# Nanobody variants against antibiotic biosynthesis monooxygenase

The starting design is a nanobody (VHH) that sits with CDR2 and CDR3 against a strand, loops and neighbouring helices of its target, antibiotic biosynthesis monooxygenase. All structures and effects on binding are computed predictions, not measurements.

Target sequence: MYAFTQDVPIDAAFYQRIIDGLGDDVPDGLISHLAFELPDGGLRYVDVWESEAHWDRFSEERLHPVVHPLLAELLGAAPPEPPRTELSAVDHWGATGRTRPVRAAGS

Starting design: EVQLLESGGGEVQPGGSLRLSCAASGFTESIPGMSWYRQAPGKQREWVSVIIAEKYIYYAESVKGRFTISRDNAKNTLYLQMSSLRAEDTAVYYCTSLEHPVFSSPGSPKYWGQGTLVTVKP

Co-folded model of the target and the binder:
Amino acid sequence: MYAFTQDVPIDAAFYQRIIDGLGDDVPDGLISHLAFELPDGGLRYVDVWESEAHWDRFSEERLHPVVHPLLAELLGAAPPEPPRTELSAVDHWGATGRTRPVRAAGS
Amino acid sequence: EVQLLESGGGEVQPGGSLRLSCAASGFTESIPGMSWYRQAPGKQREWVSVIIAEKYIYYAESVKGRFTISRDNAKNTLYLQMSSLRAEDTAVYYCTSLEHPVFSSPGSPKYWGQGTLVTVKP
């Protein structure tokens, strides 16, 4: 099990563009992905994966090909990925499957 | 009203250094993401560097390792320290501000300063 948090300098609208680019297929090895708005702006991801290798494959093969072009539109280059903070899992209780929130109209 | 005012431009020899400043005023709430752009004569405007939440700092590849962006929140001032300057760094440099504290969609700078000229002698 590979778990981490990651703070990213994007809002929910930019996040939705990433999600639209990734499509609906649940990544192989994803257990849970949560994205939270931070009070000062930006998002905090909380991720749990079956292994770091599953995350590495997803990030290289699916995530970066979507995110890098979007950032290149703004910056002319793809900046370094924000750091992840690895977590030591103590317990995990959860529903199965993936929930894909649209930017909530009724939030 | 949001205002951005650049200063610190001038002439310099190749290999020289300059520090650009951008005094910001008129923001009412959170400090937005701020950036530097530049436009050389006859070329398209290009992004140089951005700082978001004092935490996320990015540079265009052409200036990485030579330029340093920073912000002084007490003075509400953005800086660009330029070193190892080259002829291709000659441009008008613009201070810019995003509408939001972070990258958004659609995302581009909303507020622009008047620019300050940097000339690196050939």

Residues are numbered sequentially along each chain. In CDR3, F103 forms backbone hydrogen bonds with target P9 and D11 and rests against target I10, L74 and L75. V102 lies between target loop P9–D11 and target G41 and G42, S104 hydrogen-bonds to target D11, and S105 meets target A13 and R17.

In CDR2, I52 touches target P9, K55 forms a salt bridge with target D7, Y56 hydrogen-bonds to that aspartate's backbone, and Y58 lies against target P79 and P80. Framework W47 meets target L75. Each mutant is built on the baseline, the best design so far, and compared with it.

(1) Should Y56F and V102G be made, recognition of the target is predicted to deteriorate. The mutant has no reliable pose. It lacks both the hydroxyl suited to bonding with target D7 and the valine side chain beside target P9–D11, so either loss could be responsible.

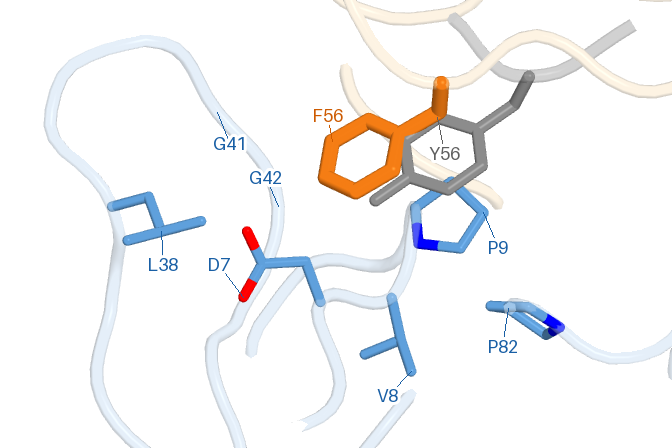
Y56F near target D7, V8 and P9, with the old side chain gray, the new one orange and target residues blue. In every panel, a dashed line is a polar contact in that particular model; the description keeps to bonds found in a majority of the models.

(2) The binder carrying Y58W and S104F is predicted to underperform the baseline. It cannot be placed with confidence. Tryptophan may crowd target P79 and P80, while phenylalanine cannot reproduce serine's hydrogen bond to target D11.

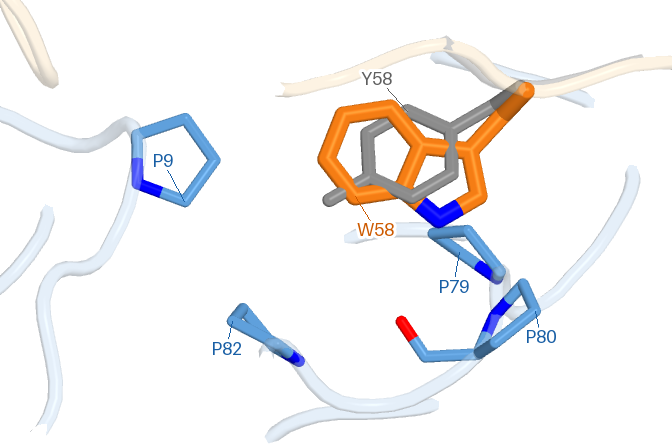
Y58W laid onto the baseline pose, near target P9, P79, P80 and P82.

(3) Predicted binding after F103T is reduced. No dependable pose emerges. Threonine is small and polar, and probably cannot cover the hydrophobic surface that target I10, L74 and L75 offer to the ring.

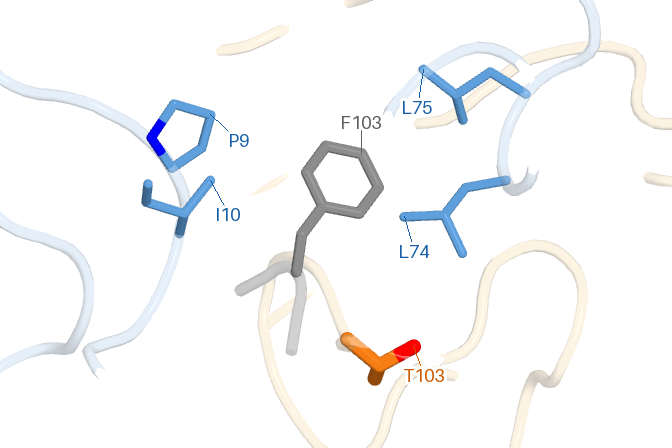
F103T laid onto the baseline pose, near target P9, I10, L74 and L75.

(4) With Y58L and F103L, recognition is expected to continue essentially unaltered. L58 keeps target P79 but loses P80. L103 gives up some packing against target P9, yet retains the backbone hydrogen bonds and contact with target I10, L74 and L75. A sizeable aliphatic side chain apparently suffices in this setting. The starting design remains the baseline.

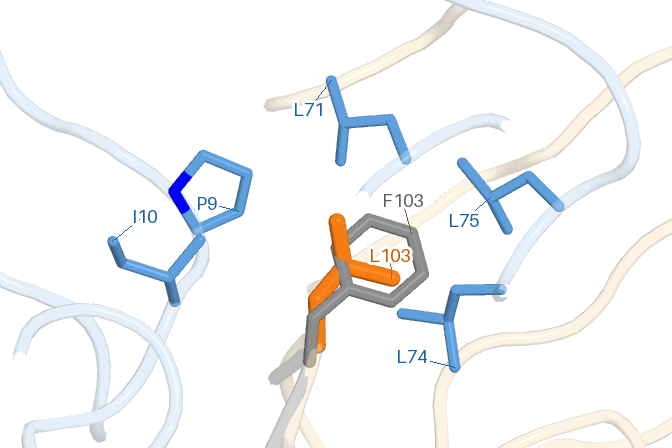
F103L among target P9, I10, L71, L74 and L75.

(5) The mutant with V102F and S104I falls below the baseline in modelled binding. Its placement is uncertain. A ring may be too large for the space beside target G41 and G42, and isoleucine has no hydroxyl to offer target D11, but the effects cannot be separated.

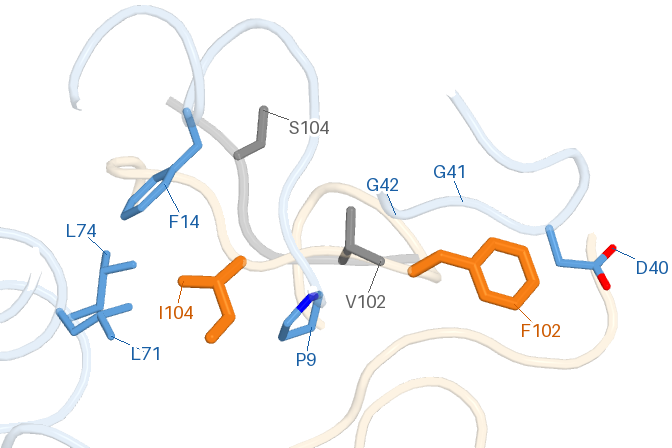
V102F and S104I laid onto the baseline pose, near target P9, F14, G41 and G42.

(6) Computed binding after V102R is weaker. Again there is no trustworthy pose. Valine fits against target P9–D11, G41 and G42, where a long, charged chain is probably hard to accommodate. The glycine and phenylalanine mutants are also consistent with a preference for a compact hydrophobic residue.

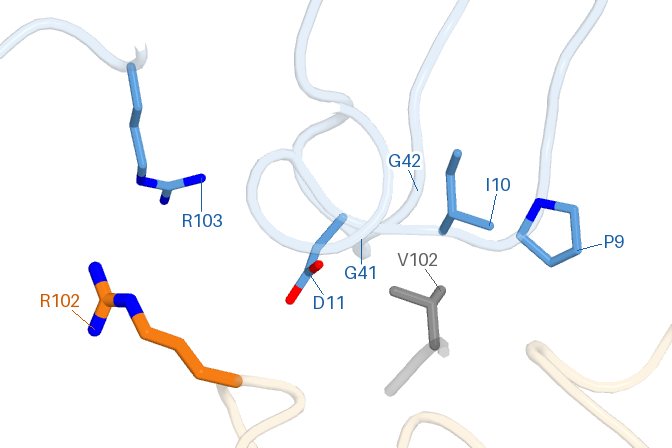
V102R laid onto the baseline pose, near target P9, I10, D11, G41 and G42.

(7) Should P109F be made, recognition is predicted to improve greatly. The CDR3 proline has no steady target contact, whereas phenylalanine reaches L75 on a target helix. Burying more of this leucine plausibly explains the gain, which comes even though Y58 loses contact with target P80. This mutant becomes the baseline.

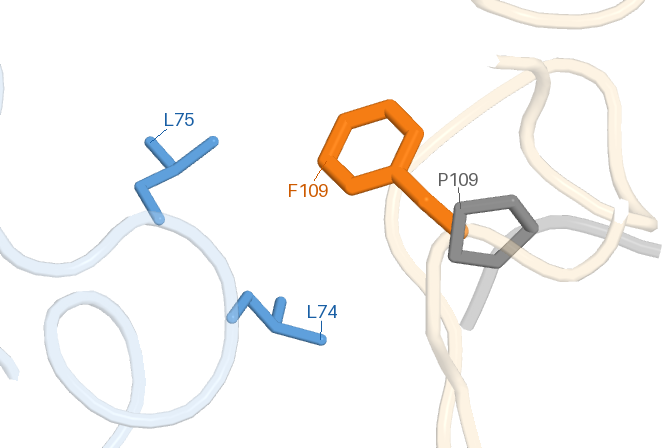
P109F beside target L74 and L75.

(8) The binder carrying Y56F alone roughly matches the baseline in predicted binding. Either ring lies along target D7, V8 and P9. In this baseline the tyrosine shows no hydrogen bond to target D7, so its hydroxyl seems dispensable. The mutation is not retained.

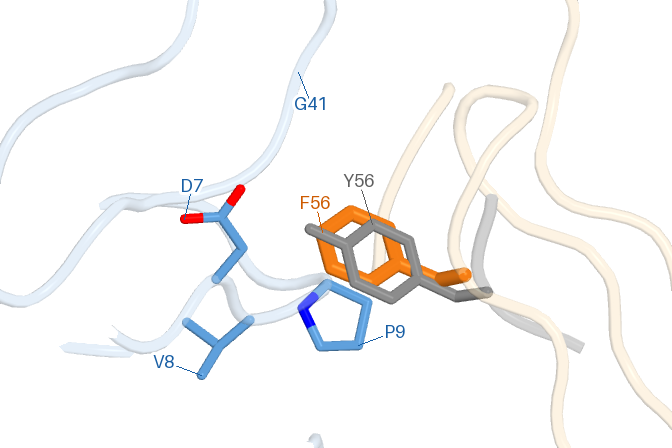
Y56F beside target D7, V8, P9 and G41.

(9) Modelled binding after Y56F and Y58F is improved. F56 keeps the tyrosine's contacts, while F58 extends from target P79 to P9, P80 and P82, a proline cluster that should suit a nonpolar ring. Framework Y37 loses a hydrogen bond to the backbone of target L74. Since Y56F alone is neutral, the gain probably comes from Y58F or the pairing. Both enter the baseline.

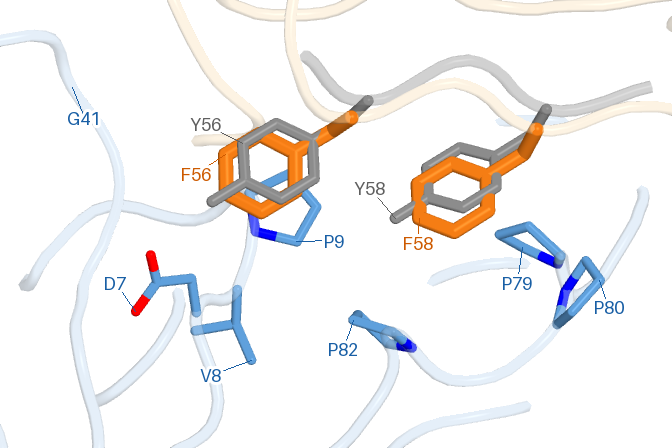
Y56F and Y58F near target D7, V8, P9, P79, P80 and P82.

(10) With P101R, recognition is expected to stay about the same. Unlike the proline, which has no steady contact, this CDR3 arginine touches target D40 and hydrogen-bonds to its backbone. The cost of ordering a flexible side chain may offset the new interaction. The baseline is unchanged.

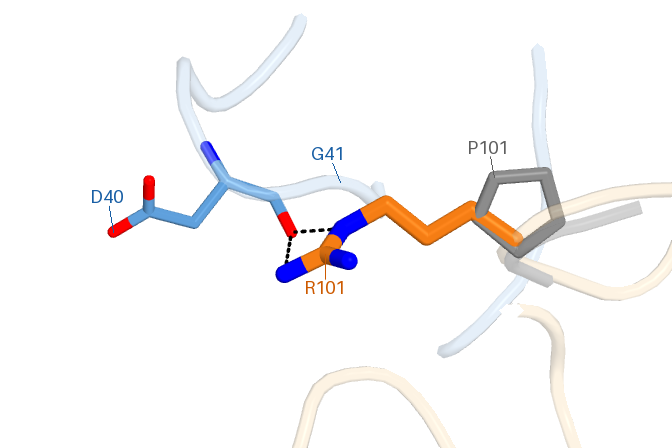
P101R beside target D40 and G41.

(11) The binder carrying I52V and P101R is predicted to outperform the baseline. R101 again engages target D40, and the shorter V52 touches target P9 as isoleucine does. As P101R alone is neutral, I52V appears to matter, at least alongside the arginine, although the contacts do not show why. Both are carried forward.

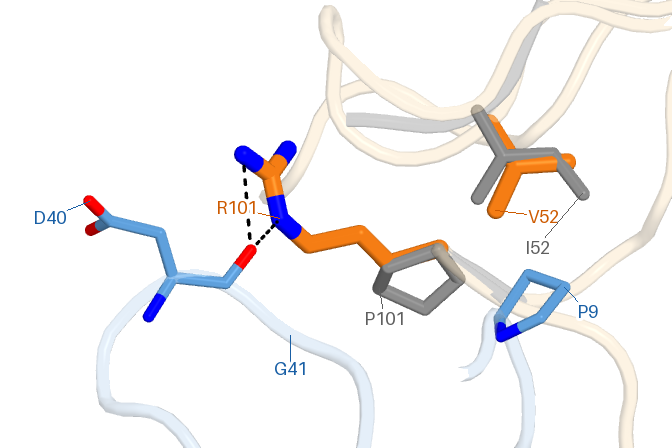
I52V and P101R near target P9, D40 and G41.

(12) Predicted binding after E29L is essentially unchanged. Neither residue at this CDR1 position makes steady contact with the target. A salt bridge appears between binder K55 and target D7 without evident benefit, and the baseline stands.

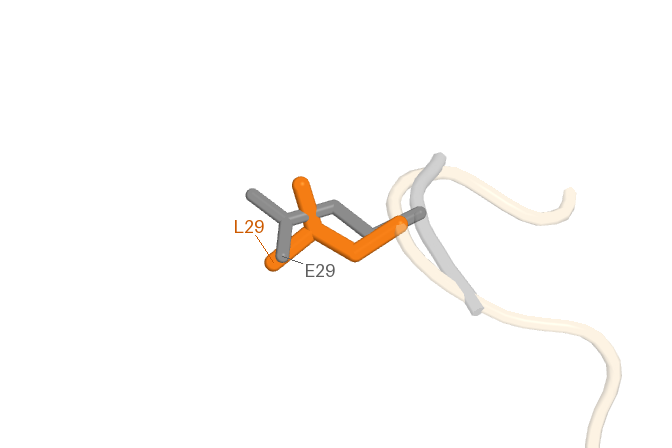
E29L, with no target residue close enough to draw.

(13) Should F58S and S104D be made, recognition is predicted to deteriorate sharply. S58 only grazes target P79 and P80, leaving the proline cluster largely uncovered. D104 replaces a hydrogen bond to target D11 with a nearby like charge, so both mutations are plausibly harmful. Contacts also shift elsewhere: F103 loses target L71 and S105 loses target R17, while binder P106 gains target R17 and E73.

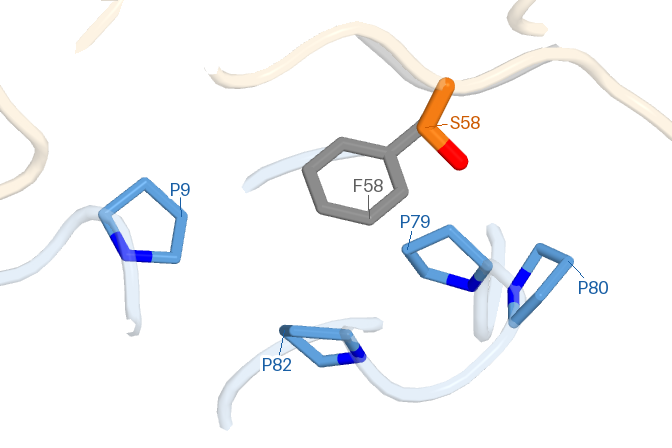
F58S beside target P9, P79, P80 and P82.

(14) The F103I mutant underperforms the baseline in computed binding. Isoleucine preserves the backbone hydrogen bonds and contact with target P9, I10, F14 and L74, but misses target L71 and L75. Binder F58 also loses target P9. The shorter side chain seems unable to span the hydrophobic patch as the ring does.

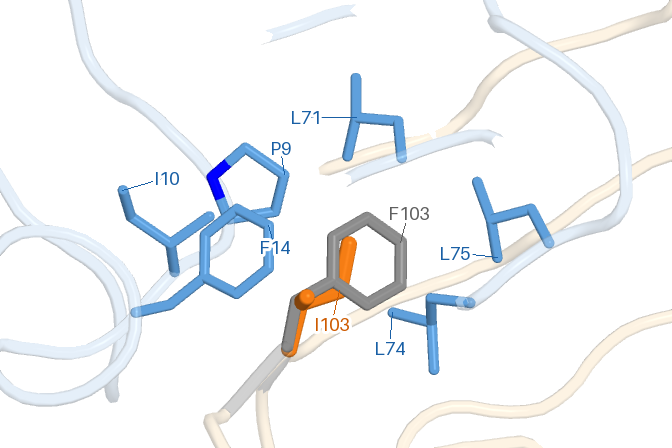
F103I among target I10, F14, L71, L74 and L75.

(15) Modelled binding after Y59W is about the same. Tyrosine and tryptophan alike merely brush target P80, suggesting that this CDR2 position is too peripheral for a larger ring to help. The mutation is not kept.

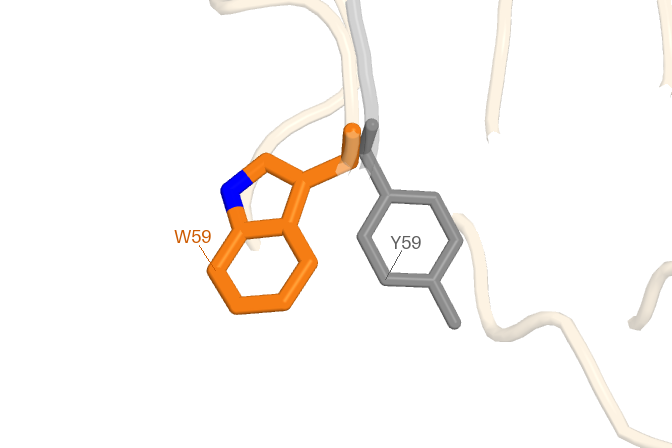
Y59W, with no target residue near enough to draw.

(16) With K55G, recognition is expected to deteriorate. The lysine only skims target D7, L38 and G41, and glycine makes no steady contact. F56 gains target P82, while R101 loses its packing against target D40. Direct contacts explain little here, though glycine may loosen CDR2 or remove a useful charge near target D7.

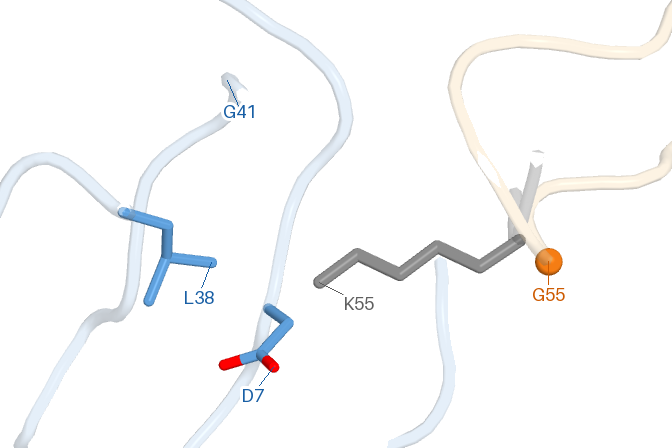
K55G near target D7, L38 and G41.

(17) The binder carrying F103L and S105A trails the baseline in predicted binding. L103 keeps the backbone hydrogen bonds but loses target L71 and L75. A105 still touches target F14 and R17, without serine's hydrogen bond to the latter. Leucine is tolerated in mutant 4, where it reaches target L75, so the decline cannot be assigned to F103L alone.

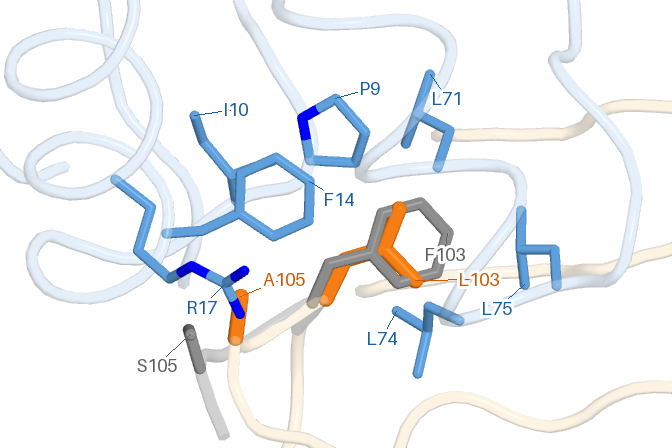
F103L and S105A near target F14, R17, L71, L74 and L75.

(18) Computed binding after L98I is reduced. Both isomers at this CDR3 position make only marginal contact with target L74, but in the mutant F103 loses target L71. The effect may be indirect, with branching close to the backbone shifting the loop that presents F103.

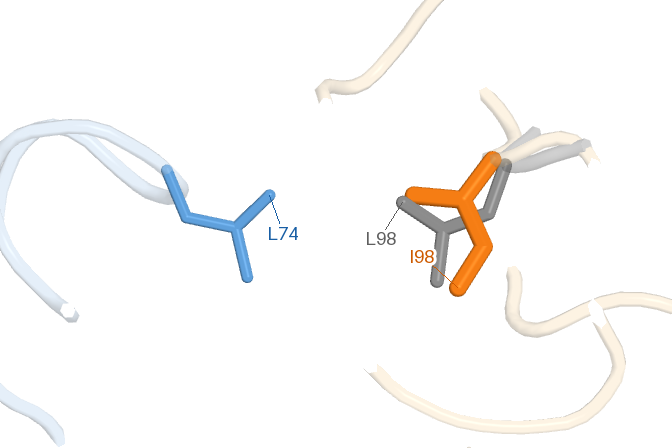
L98I beside target L74.

(19) Should L98K and F103P be made, recognition is predicted to deteriorate severely. No reliable pose is found. Proline removes both the ring and the amide hydrogen available for backbone pairing with the target loop, while lysine brings charge near target L74. Either could disrupt CDR3.

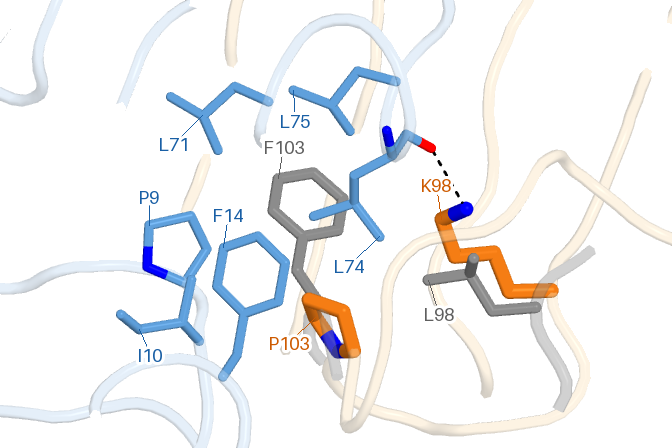
L98K and F103P near target P9, I10, F14, L71, L74 and L75.

The best design overall is mutant 11, which carries I52V, Y56F, Y58F, P101R and P109F. Its interface is modelled with confidence, and its predicted binding is far better than that of the starting design.

Final design: EVQLLESGGGEVQPGGSLRLSCAASGFTESIPGMSWYRQAPGKQREWVSVIVAEKFIFYAESVKGRFTISRDNAKNTLYLQMSSLRAEDTAVYYCTSLEHRVFSSPGSFKYWGQGTLVTVKP

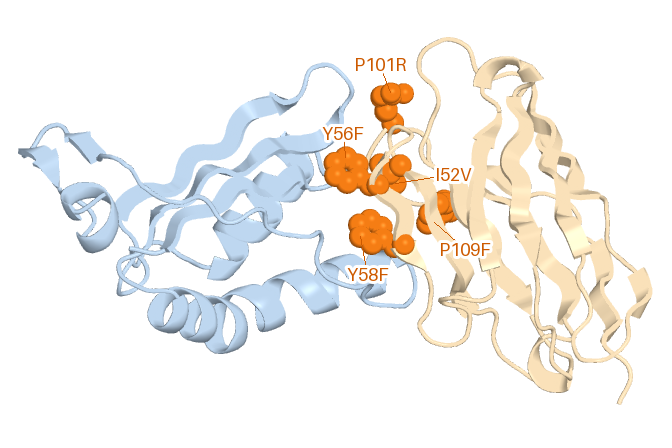
The final complex, with the target pale blue, the binder pale orange and side chains that differ from the start as orange spheres.

The predictions favor a binder that pairs its CDR3 backbone with target P9 and D11 and covers the adjacent hydrophobic surface. Phenylalanine suits position 103, spanning target I10, F14, L71, L74 and L75; position 109, against target L75; and position 58, over the target's proline cluster. Position 56 accepts either phenylalanine or tyrosine. Compact valine is favored at 102, and at 52 in company with R101, which reaches target D40. Serines at 104 and 105 supply hydrogen bonds to target D11 and R17, while framework Y37 meets target L75 and W47 meets target A77 and P79.

The predictions argue against shrinking F103, placing arginine at 102, or disturbing the lightly contacting K55 and L98 with glycine and isoleucine respectively. On the evidence of paired mutations only, they also disfavor glycine or phenylalanine at 102, serine or tryptophan at 58, and acidic or bulky hydrophobic residues at 104.